Q: What is the target, and how does the starting design sit on it?

The target, a LytTR family transcriptional regulator from Neolewinella: MAFQSGQLTITSDPRSPDPRRDRIYVHYKKRMTRIMTSEIRYVEANRAYCHLVTTDGREFTLSLSLGALERQLPQGNIIRIHRSYLANVLHIDGIGDKALRTGKKTLPLSRNCREELFRRIRVIGKG

The starting antibody Fv: VH: QVQLVQSGAEVKKPGASVKVSCKASGYDITIYGVSWVRQAPGQGIEWMGWILRRFGVKNYAQKVQGRVTMTTDRSTSTAYMDLRSLRSDDTAVYYCARTYYNPPDDDDESFGMNVWGQGTTVTVSS VL: DVVMTQSPLSLPVTLGQPASISCRSSQSVVDDDGLTALNWFQQRPGQSPRRLIYKASNRASGVPDRFSGSGSGTDFTLKISRVEAEDVGFYYCMQMLGTTDTFGGGTKVEIK

Modelled complex:
């Protein structure tokens, strides 16, 4: 036996907060801690751990691979820039040939990640 | 030049503690991991644990869990392994080794345990 | 925990002849990105270990080209193409995938 109720059509403003896109919750110091995705500066991987650094200098160590974290992060501005790094495009201050700068930190930028990065930013041409 | 230099030999009685130091030069010890192993006389290499200071994580082998503490001192560029409640079967040569899992370049030979200390003999006897 | 099994335990070889050391892991030591977290070490009598091979097949700087590593997944081999007197000692494989660094039991290489 199946019931069909009325259908609710929801029109969303793309600028409206979406708690599934704008934040994550991580295990830290025996509790779930909220991190806004806009606050994430970069992620560094080592072994089975990810080290997440926020714009205000908070640091979180997560017990999972970078690929696993990448799959769980909301679609958005946090992208793979290297096999061992994710970066938030919102906080990239400079881009070189094989590296980028975010705040005071310099991170490696792999060639195969460079094209995806450039699709997400506006570059003013020389002419 | 990247180098690890360990503290000198120790003779201890059962029930005492030993703290072996491992001074790093030529690199920043907060970036790389430090792994500790030991080798009892005539035996193979046994992993004891590692510390990854930058990530705030440590992992200890089950056999020494509860008796070992691994630390670093950034100001002196020195890693420490403190083993408590010593038993005669803790008699061994103890080594530190630098570890690095994810170097920036795929070709970087810094991967793995590429730098080893010279070893510290710890003898535990009555 | 990953168990690393080396064979043979003892390997007497004739000077100038090849030597081959096997290492088998109880589970894959390849990470999600395809990196093989397998190393080989040499320990000469009275010395600390020295890395020979990293990532299963990459020879470390300063290691003679007579040493080579191969294998994938769970089965790995260290080969010495022509054994020299300085090659006497113990050889260990080690995996570092995940949260532990697990060594094989070692192989003693000696000249017969």
């Amino acid at each position: 036996m199946a019931f069909q109720s009325g259908q609710l059509t929801i029109t969303s403003d793309p600028r409206s907060p979406d708690p599934r896109r704008d934040r994550i919750y991580v295990h830290y110091k025996k509790r779930m801690t909220r991190i806004m995705t806009s606050e994430i500066r970069y992620v560094e991987a080592n072994r089975a751990y990810c080290h997440l650094v926020t714009t205000d200098g908070r640091e979180f160590t997560l017990s999972l691979s970078l690929g696993a974290l990448e799959r769980q992060l909301p679609q958005g501005n946090i992208i793979r820039i290297h096999r061992s790094y994710l970066a938030n495009v919102l906080h990239i201050d400079g881009i070189g040939d094989k590296a980028l700068r975010t705040g005071k930190k310099t991170l490696p930028l792999s060639r195969n990640c460079r094209e995806e990065l450039f699709r997400r930013i506006r570059v003013i041409g020389k002419g | 030049q990247v180098q690890l230099v360990q503290s000198g030999a120790e003779v201890k009685k059962p029930g005492a503690s030993v703290k072996v130091s491992c001074k790093a030069s030529g690199y920043d010890i907060t970036i790389y991991g430090v792994s500790w192993v030991r080798q009892a006389p005539g035996q193979g290499i046994e992993w004891m644990g590692w510390i990854l200071r930058r990530f705030g994580v440590k992992n200890y082998a089950q056999k020494v869990q509860g008796r070992v503490t691994m630390t670093t001192d950034r100001s002196t560029s020195t890693a420490y392994m403190d083993l408590r409640s010593l038993r005669s079967d803790d008699t061994a040569v103890y080594y530190c080794a630098r570890t690095y899992y994810n170097p920036p370049d795929d070709d970087d030979e810094s991967f793995g345990m590429n730098v080893w200390g010279q070893g510290t003999t710890v003898t535990v006897s009555s | 925990d990953v168990v690393m099994t080396q064979s043979p335990l003892s390997l007497p070889v004739t000077l100038g002849q090849p030597a081959s050391i096997s290492c088998r892991s109880s589970q894959s030591v390849v990470d999600d990105d395809g990196l093989t977290a397998l190393n080989w070490f040499q320990q000469r009598p009275g010395q600390s270990p020295r890395r020979l091979i990293y990532k299963a097949s990459n020879r470390a700087s300063g290691v003679p080209d007579r040493f080579s590593g191969s294998g994938s997944g769970t089965d790995f081999t260290l080969k010495i193409s022509r054994v020299e007197a300085e090659d006497v000692g113990f050889y260990y494989c080690m995996q570092m995938l995940g949260t532990t660094d697990t060594f094989g039991g070692g192989t003693k290489v000696e000249i017969k």

A: All structures and outcomes here are computed, not measured. Numbering is sequential along each chain; H: and L: mark the antibody's heavy and light chains, and unprefixed residues are the target's. CDR-H2 lies against the strand and loop from Glu44 to His51. CDR-H3 and CDR-L3 meet Arg47, while CDR-L1 aspartates pair with Arg83.

Q: What does H:R54Y+H:P104L do? H:Arg54 bonds to Tyr42 and Glu44 near the like-charged Lys105, and H:Pro104 grazes His82.

A: It ranks far worse than the start, with no reliable pose. Losing the Glu44 salt bridge may matter, but the substitutions cannot be separated.

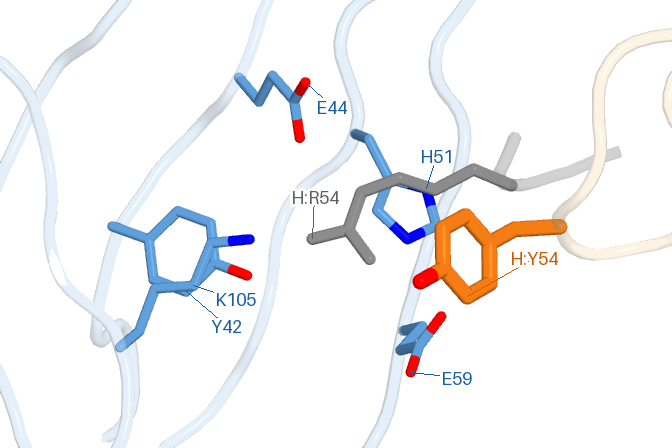
H:R54Y overlaid on the earlier pose near Tyr42, Glu44 and Lys105, with the old side chain gray, the new orange and the target blue. Each close-up shows one of several predicted models, with close polar atoms joined by dashes; the text goes by what most predictions agree on, which may be fewer bonds.

Q: And H:P104I+L:D32E, where the proline grazes His82 and the aspartate hydrogen-bonds to Ser65?

A: This design scores above the start and becomes the incumbent. H:Ile104 brushes Tyr85 and Pro108. L:Glu32 keeps Ser65 and adds the Gly67 backbone, plausibly through its longer reach, though either substitution could explain the gain.

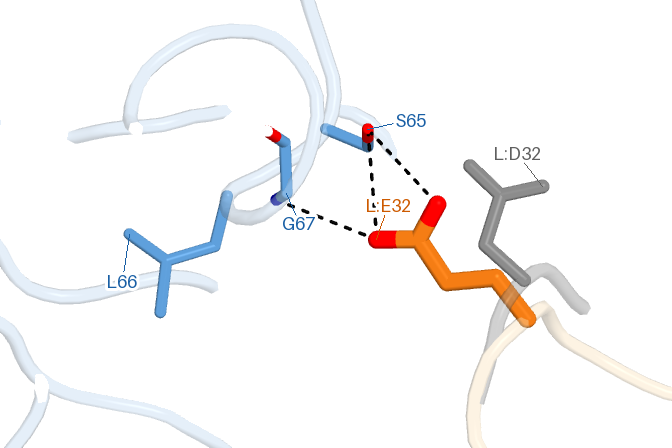
L:D32E beside Ser65 and Gly67.

Q: H:Phe55 covers Glu44 to Asn46, Tyr49 to His51, and Thr61, while H:Tyr101 rests on Arg47. What about H:F55I+H:Y101S?

A: It ranks lower than the incumbent. H:Ser101 bonds to the Arg47 backbone, but H:Ile55 gives up Glu44, Ala45 and Cys50. A branched side chain may cover this strand surface less well than a flat ring.

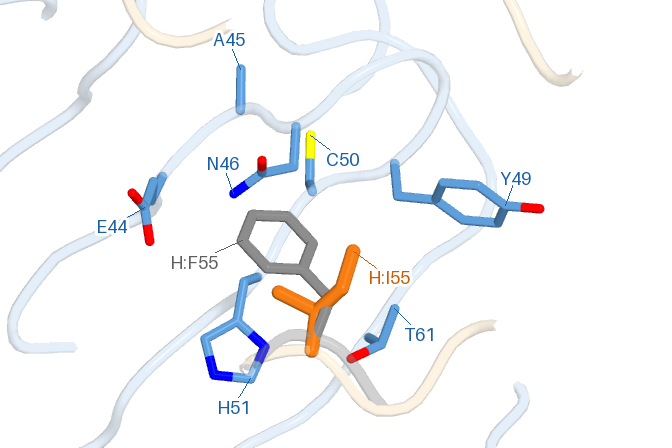
H:F55I among Glu44, Tyr49, His51 and Thr61.

Q: How does H:F55K+H:I104A fare, replacing that ring and the light touch on Tyr85 and Pro108?

A: The pair is computed to be strongly unfavorable, and no pose is dependable. Both substitutions remove hydrophobic surface, which could be the cost.

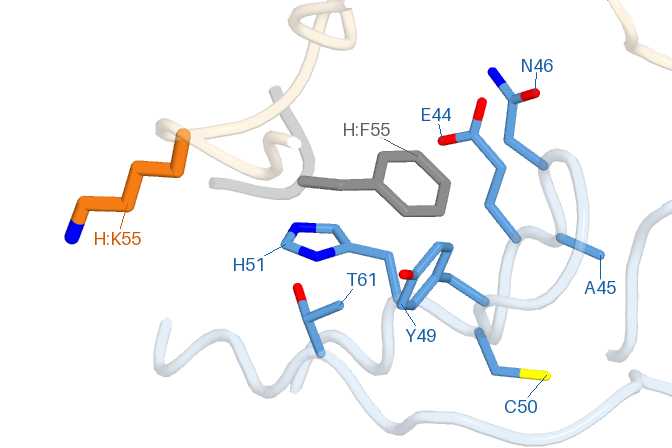
H:F55K overlaid on the earlier pose near Tyr49, His51 and Thr61.

Q: H:F55W+L:T99I changes the same ring and a CDR-L3 threonine lying against Tyr49. What happens?

A: The design scores below the incumbent. Both new residues keep their predecessors' partners, and L:Glu32 loses its Gly67 bond. The contacts do little to explain the drop.

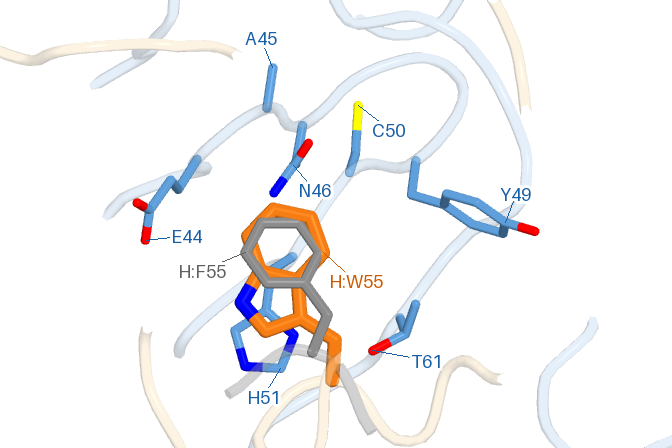
H:F55W among Glu44, Tyr49, His51 and Thr61.

Q: H:Gly33, in CDR-H1, has no stable contact. What comes of H:G33E?

A: It ranks higher and is carried forward. H:Glu33 forms a salt bridge with Arg47, and the L:Gly98 backbone bonds to that arginine too. Added charge pairing probably outweighs the packing lost at Cys50 and Ser84.

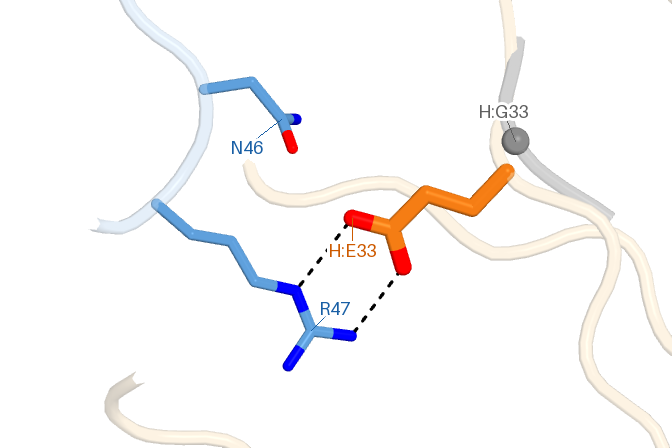
H:G33E beside Asn46 and Arg47.

Q: What about L:T99F+L:D101F? The threonine touches Tyr49, and the aspartate pairs with Arg47.

A: This ranks far below the incumbent and yields no trustworthy pose. Removing an acid beside Arg47 is a plausible cause, as is crowding by the rings.

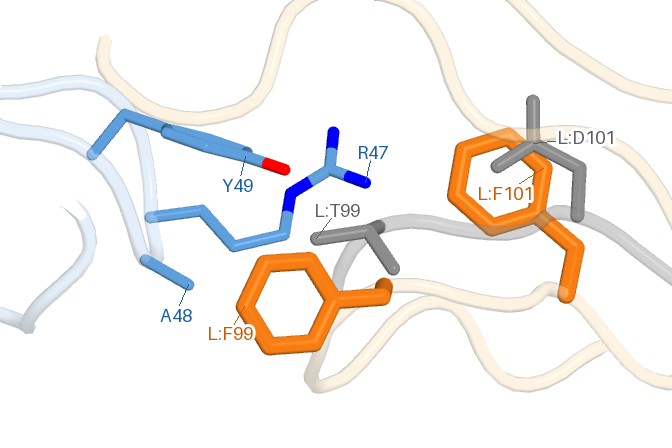
L:T99F+L:D101F with Arg47, Ala48 and Tyr49.

Q: And H:P103M+L:T99N, where the CDR-H3 proline lies against Arg83 and the threonine against Tyr49?

A: The result is computed to be favorable, making this the incumbent. L:Asn99 keeps Tyr49, adds packing on Ala48 and bonds to its backbone. The backbones of H:Met103 and H:Ile104 bond to His82, H:Ile104 settles on Pro108, and H:Asn102 bonds to Ser84. Removing proline frees a backbone NH and may let the loop reseat, though neither substitution is tested alone.

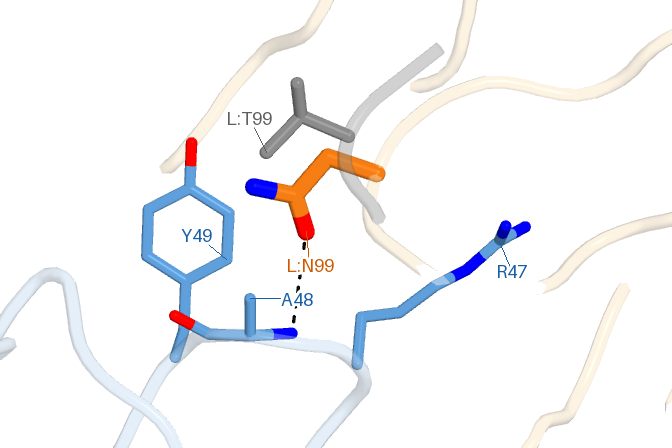
L:T99N beside Arg47, Ala48 and Tyr49.

Q: H:Trp50, in CDR-H2, lies against Arg47 and Tyr49. What does H:W50E do?

A: It scores far below the incumbent. H:Glu50 makes a salt bridge with Arg47, but the packing on both residues is gone. With acids already around that arginine, a broad ring is probably worth more than another charge.

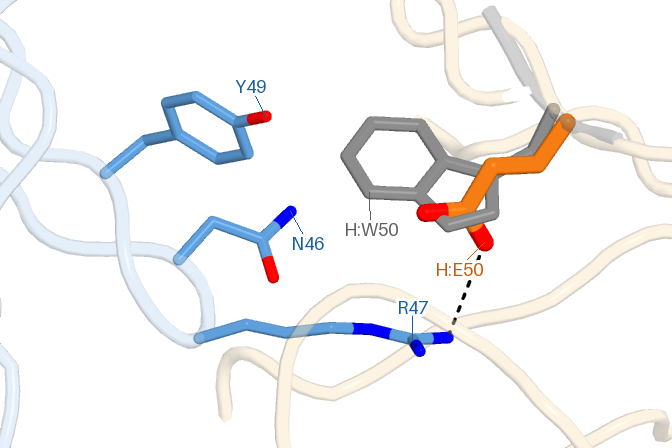
H:W50E near Asn46, Arg47 and Tyr49.

Q: L:Asn99 engages Ala48 and Tyr49, and L:Asp101 pairs with Arg47. How about L:N99Y+L:D101E?

A: It ranks worse. L:Tyr99 keeps the same contacts, L:Glu101 retains the salt bridge and adds packing, and hydrogen bonds appear elsewhere. These contacts leave the decline unexplained.

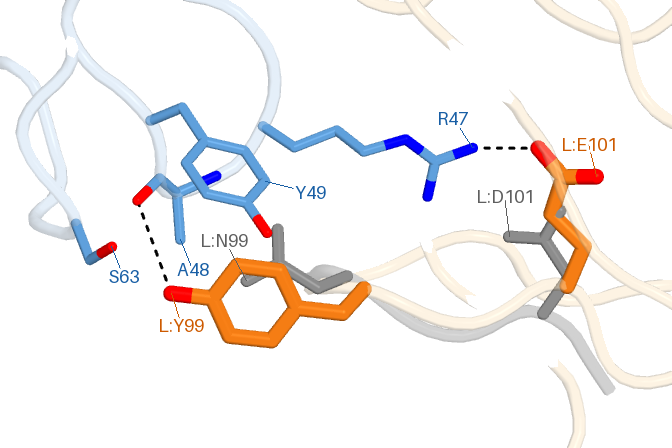
L:N99Y+L:D101E with Arg47, Ala48 and Tyr49.

Q: What follows from H:F55S+L:T100Y, changing the ring over the strands and a threonine that skims Arg47?

A: The design ranks much lower. H:Ser55 only grazes His51 and Thr61, L:Tyr100 finds no lasting partner, and CDR-H3 loses contacts with His82, Ser84 and Pro108. Serine is probably too small to cover the patch.

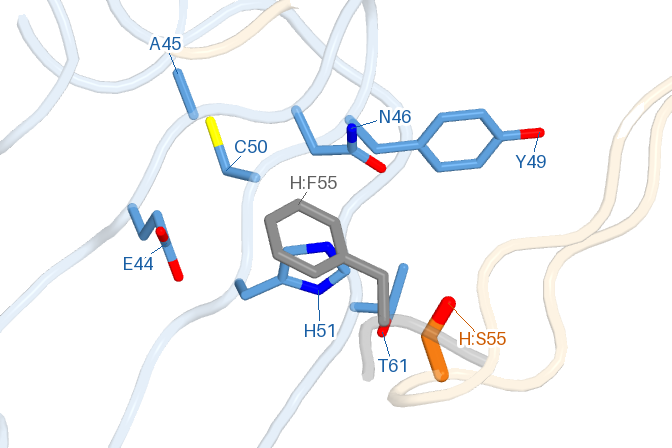
H:F55S near Tyr49, His51 and Thr61.

Q: And H:F55L+H:V57I, which changes that ring along with a nearby valine touching Tyr49?

A: This is computed to be unfavorable. H:Ile57 adds Asn46, but H:Leu55 packs against His51 alone and loses the backbone bond to Thr61. Hydrophobicity by itself seems not to replace phenylalanine's shape.

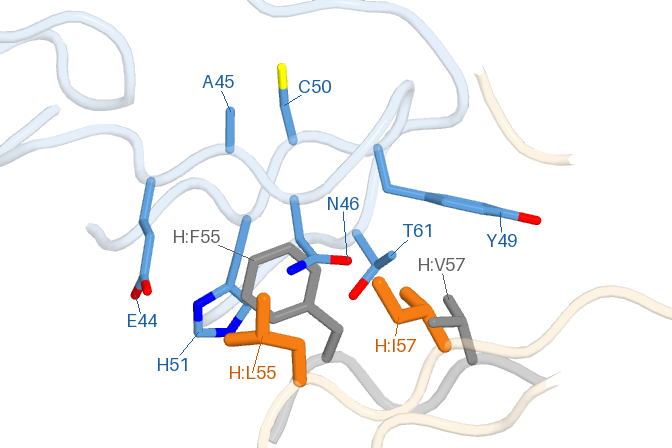
H:F55L+H:V57I among Asn46, Tyr49, His51 and Thr61.

Q: H:Leu52 rests on Asn46, and L:Asp33 now pairs with Arg80 and Arg83. What about H:L52K+L:D33S?

A: It ranks far worse. Both new residues make only glancing contact, H:Glu33 loses a bond to Asn46, and H:Phe55 leaves Ala45 and Tyr49. Lost salt bridges and disturbed CDR-H2 packing could each contribute.

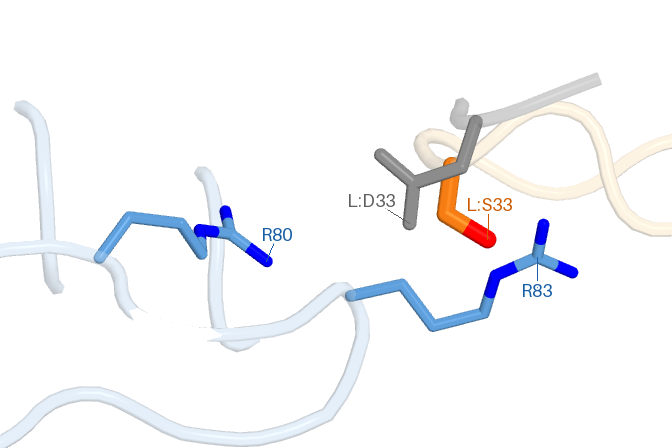
L:D33S beside Arg80 and Arg83.

Q: How does H:V57W+H:K58F do? The valine packs against Tyr49, which the lysine just brushes.

A: It scores below the incumbent. H:Trp57 spreads over Asn46, Tyr49 to His51, and Thr61, and the H:Phe58 backbone bonds to Tyr49. However, H:Phe55 loses Ala45, Asn46 and Tyr49, suggesting that the rings compete for one surface.

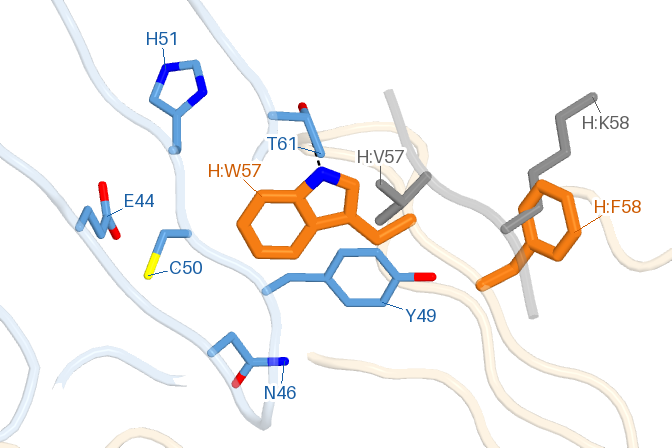
H:V57W+H:K58F among Asn46, Tyr49, His51 and Thr61.

Q: And H:V57I+L:L35F, with the valine on Tyr49 and the CDR-L1 leucine on Arg83?

A: This design ranks lower. H:Ile57 adds Thr61 and L:Phe35 stays on Arg83, while L:Met96 loses its packing on Arg47. The extra bulk may shift the fit, but the contacts give no clear cause.

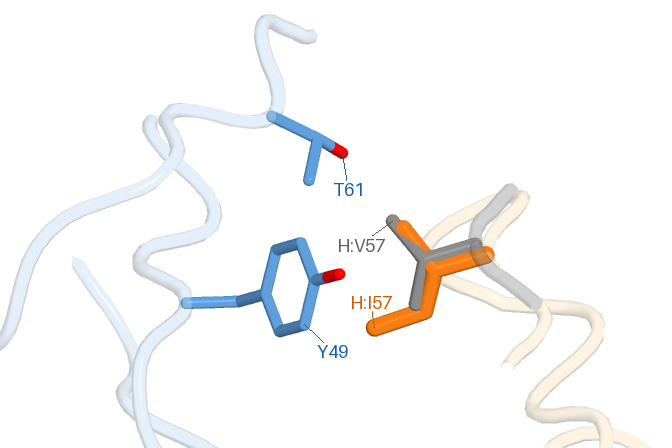
H:V57I beside Tyr49 and Thr61.

Q: Which design is best overall?

A: The one carrying H:G33E+H:P103M+H:P104I+L:D32E+L:T99N ranks far better than the start, with a confidently predicted interface.

Its sequence: VH: QVQLVQSGAEVKKPGASVKVSCKASGYDITIYEVSWVRQAPGQGIEWMGWILRRFGVKNYAQKVQGRVTMTTDRSTSTAYMDLRSLRSDDTAVYYCARTYYNMIDDDDESFGMNVWGQGTTVTVSS VL: DVVMTQSPLSLPVTLGQPASISCRSSQSVVDEDGLTALNWFQQRPGQSPRRLIYKASNRASGVPDRFSGSGSGTDFTLKISRVEAEDVGFYYCMQMLGNTDTFGGGTKVEIK

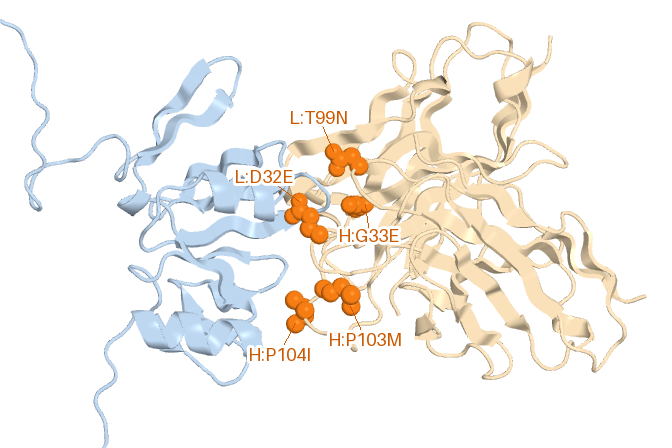
The whole final complex, with the target pale blue, the binder pale orange and side chains that differ from the start as orange spheres.

Q: What does this target want from a binder?

A: The predictions favor surrounding Arg47 with both charge and packing: acids at H:33 and L:101, and tryptophan at H:50, which also covers Tyr49. They favor phenylalanine at H:55 over the strands, flanked by leucine at H:52 and compact valine at H:57, with H:Arg54 facing Glu44. CDR-L1 acids suit Arg80 and Arg83, and L:Glu32 reaches Ser65. The best design also has asparagine at L:99 beside Ala48, and methionine and isoleucine in place of the H:103 and H:104 prolines, their backbones bonding to His82.

The predictions argue against trading ring packing for charge, removing salt bridges, or adding bulk at H:57 or L:99. Only H:33 and H:50 are changed in isolation, so the other preferences are less certain.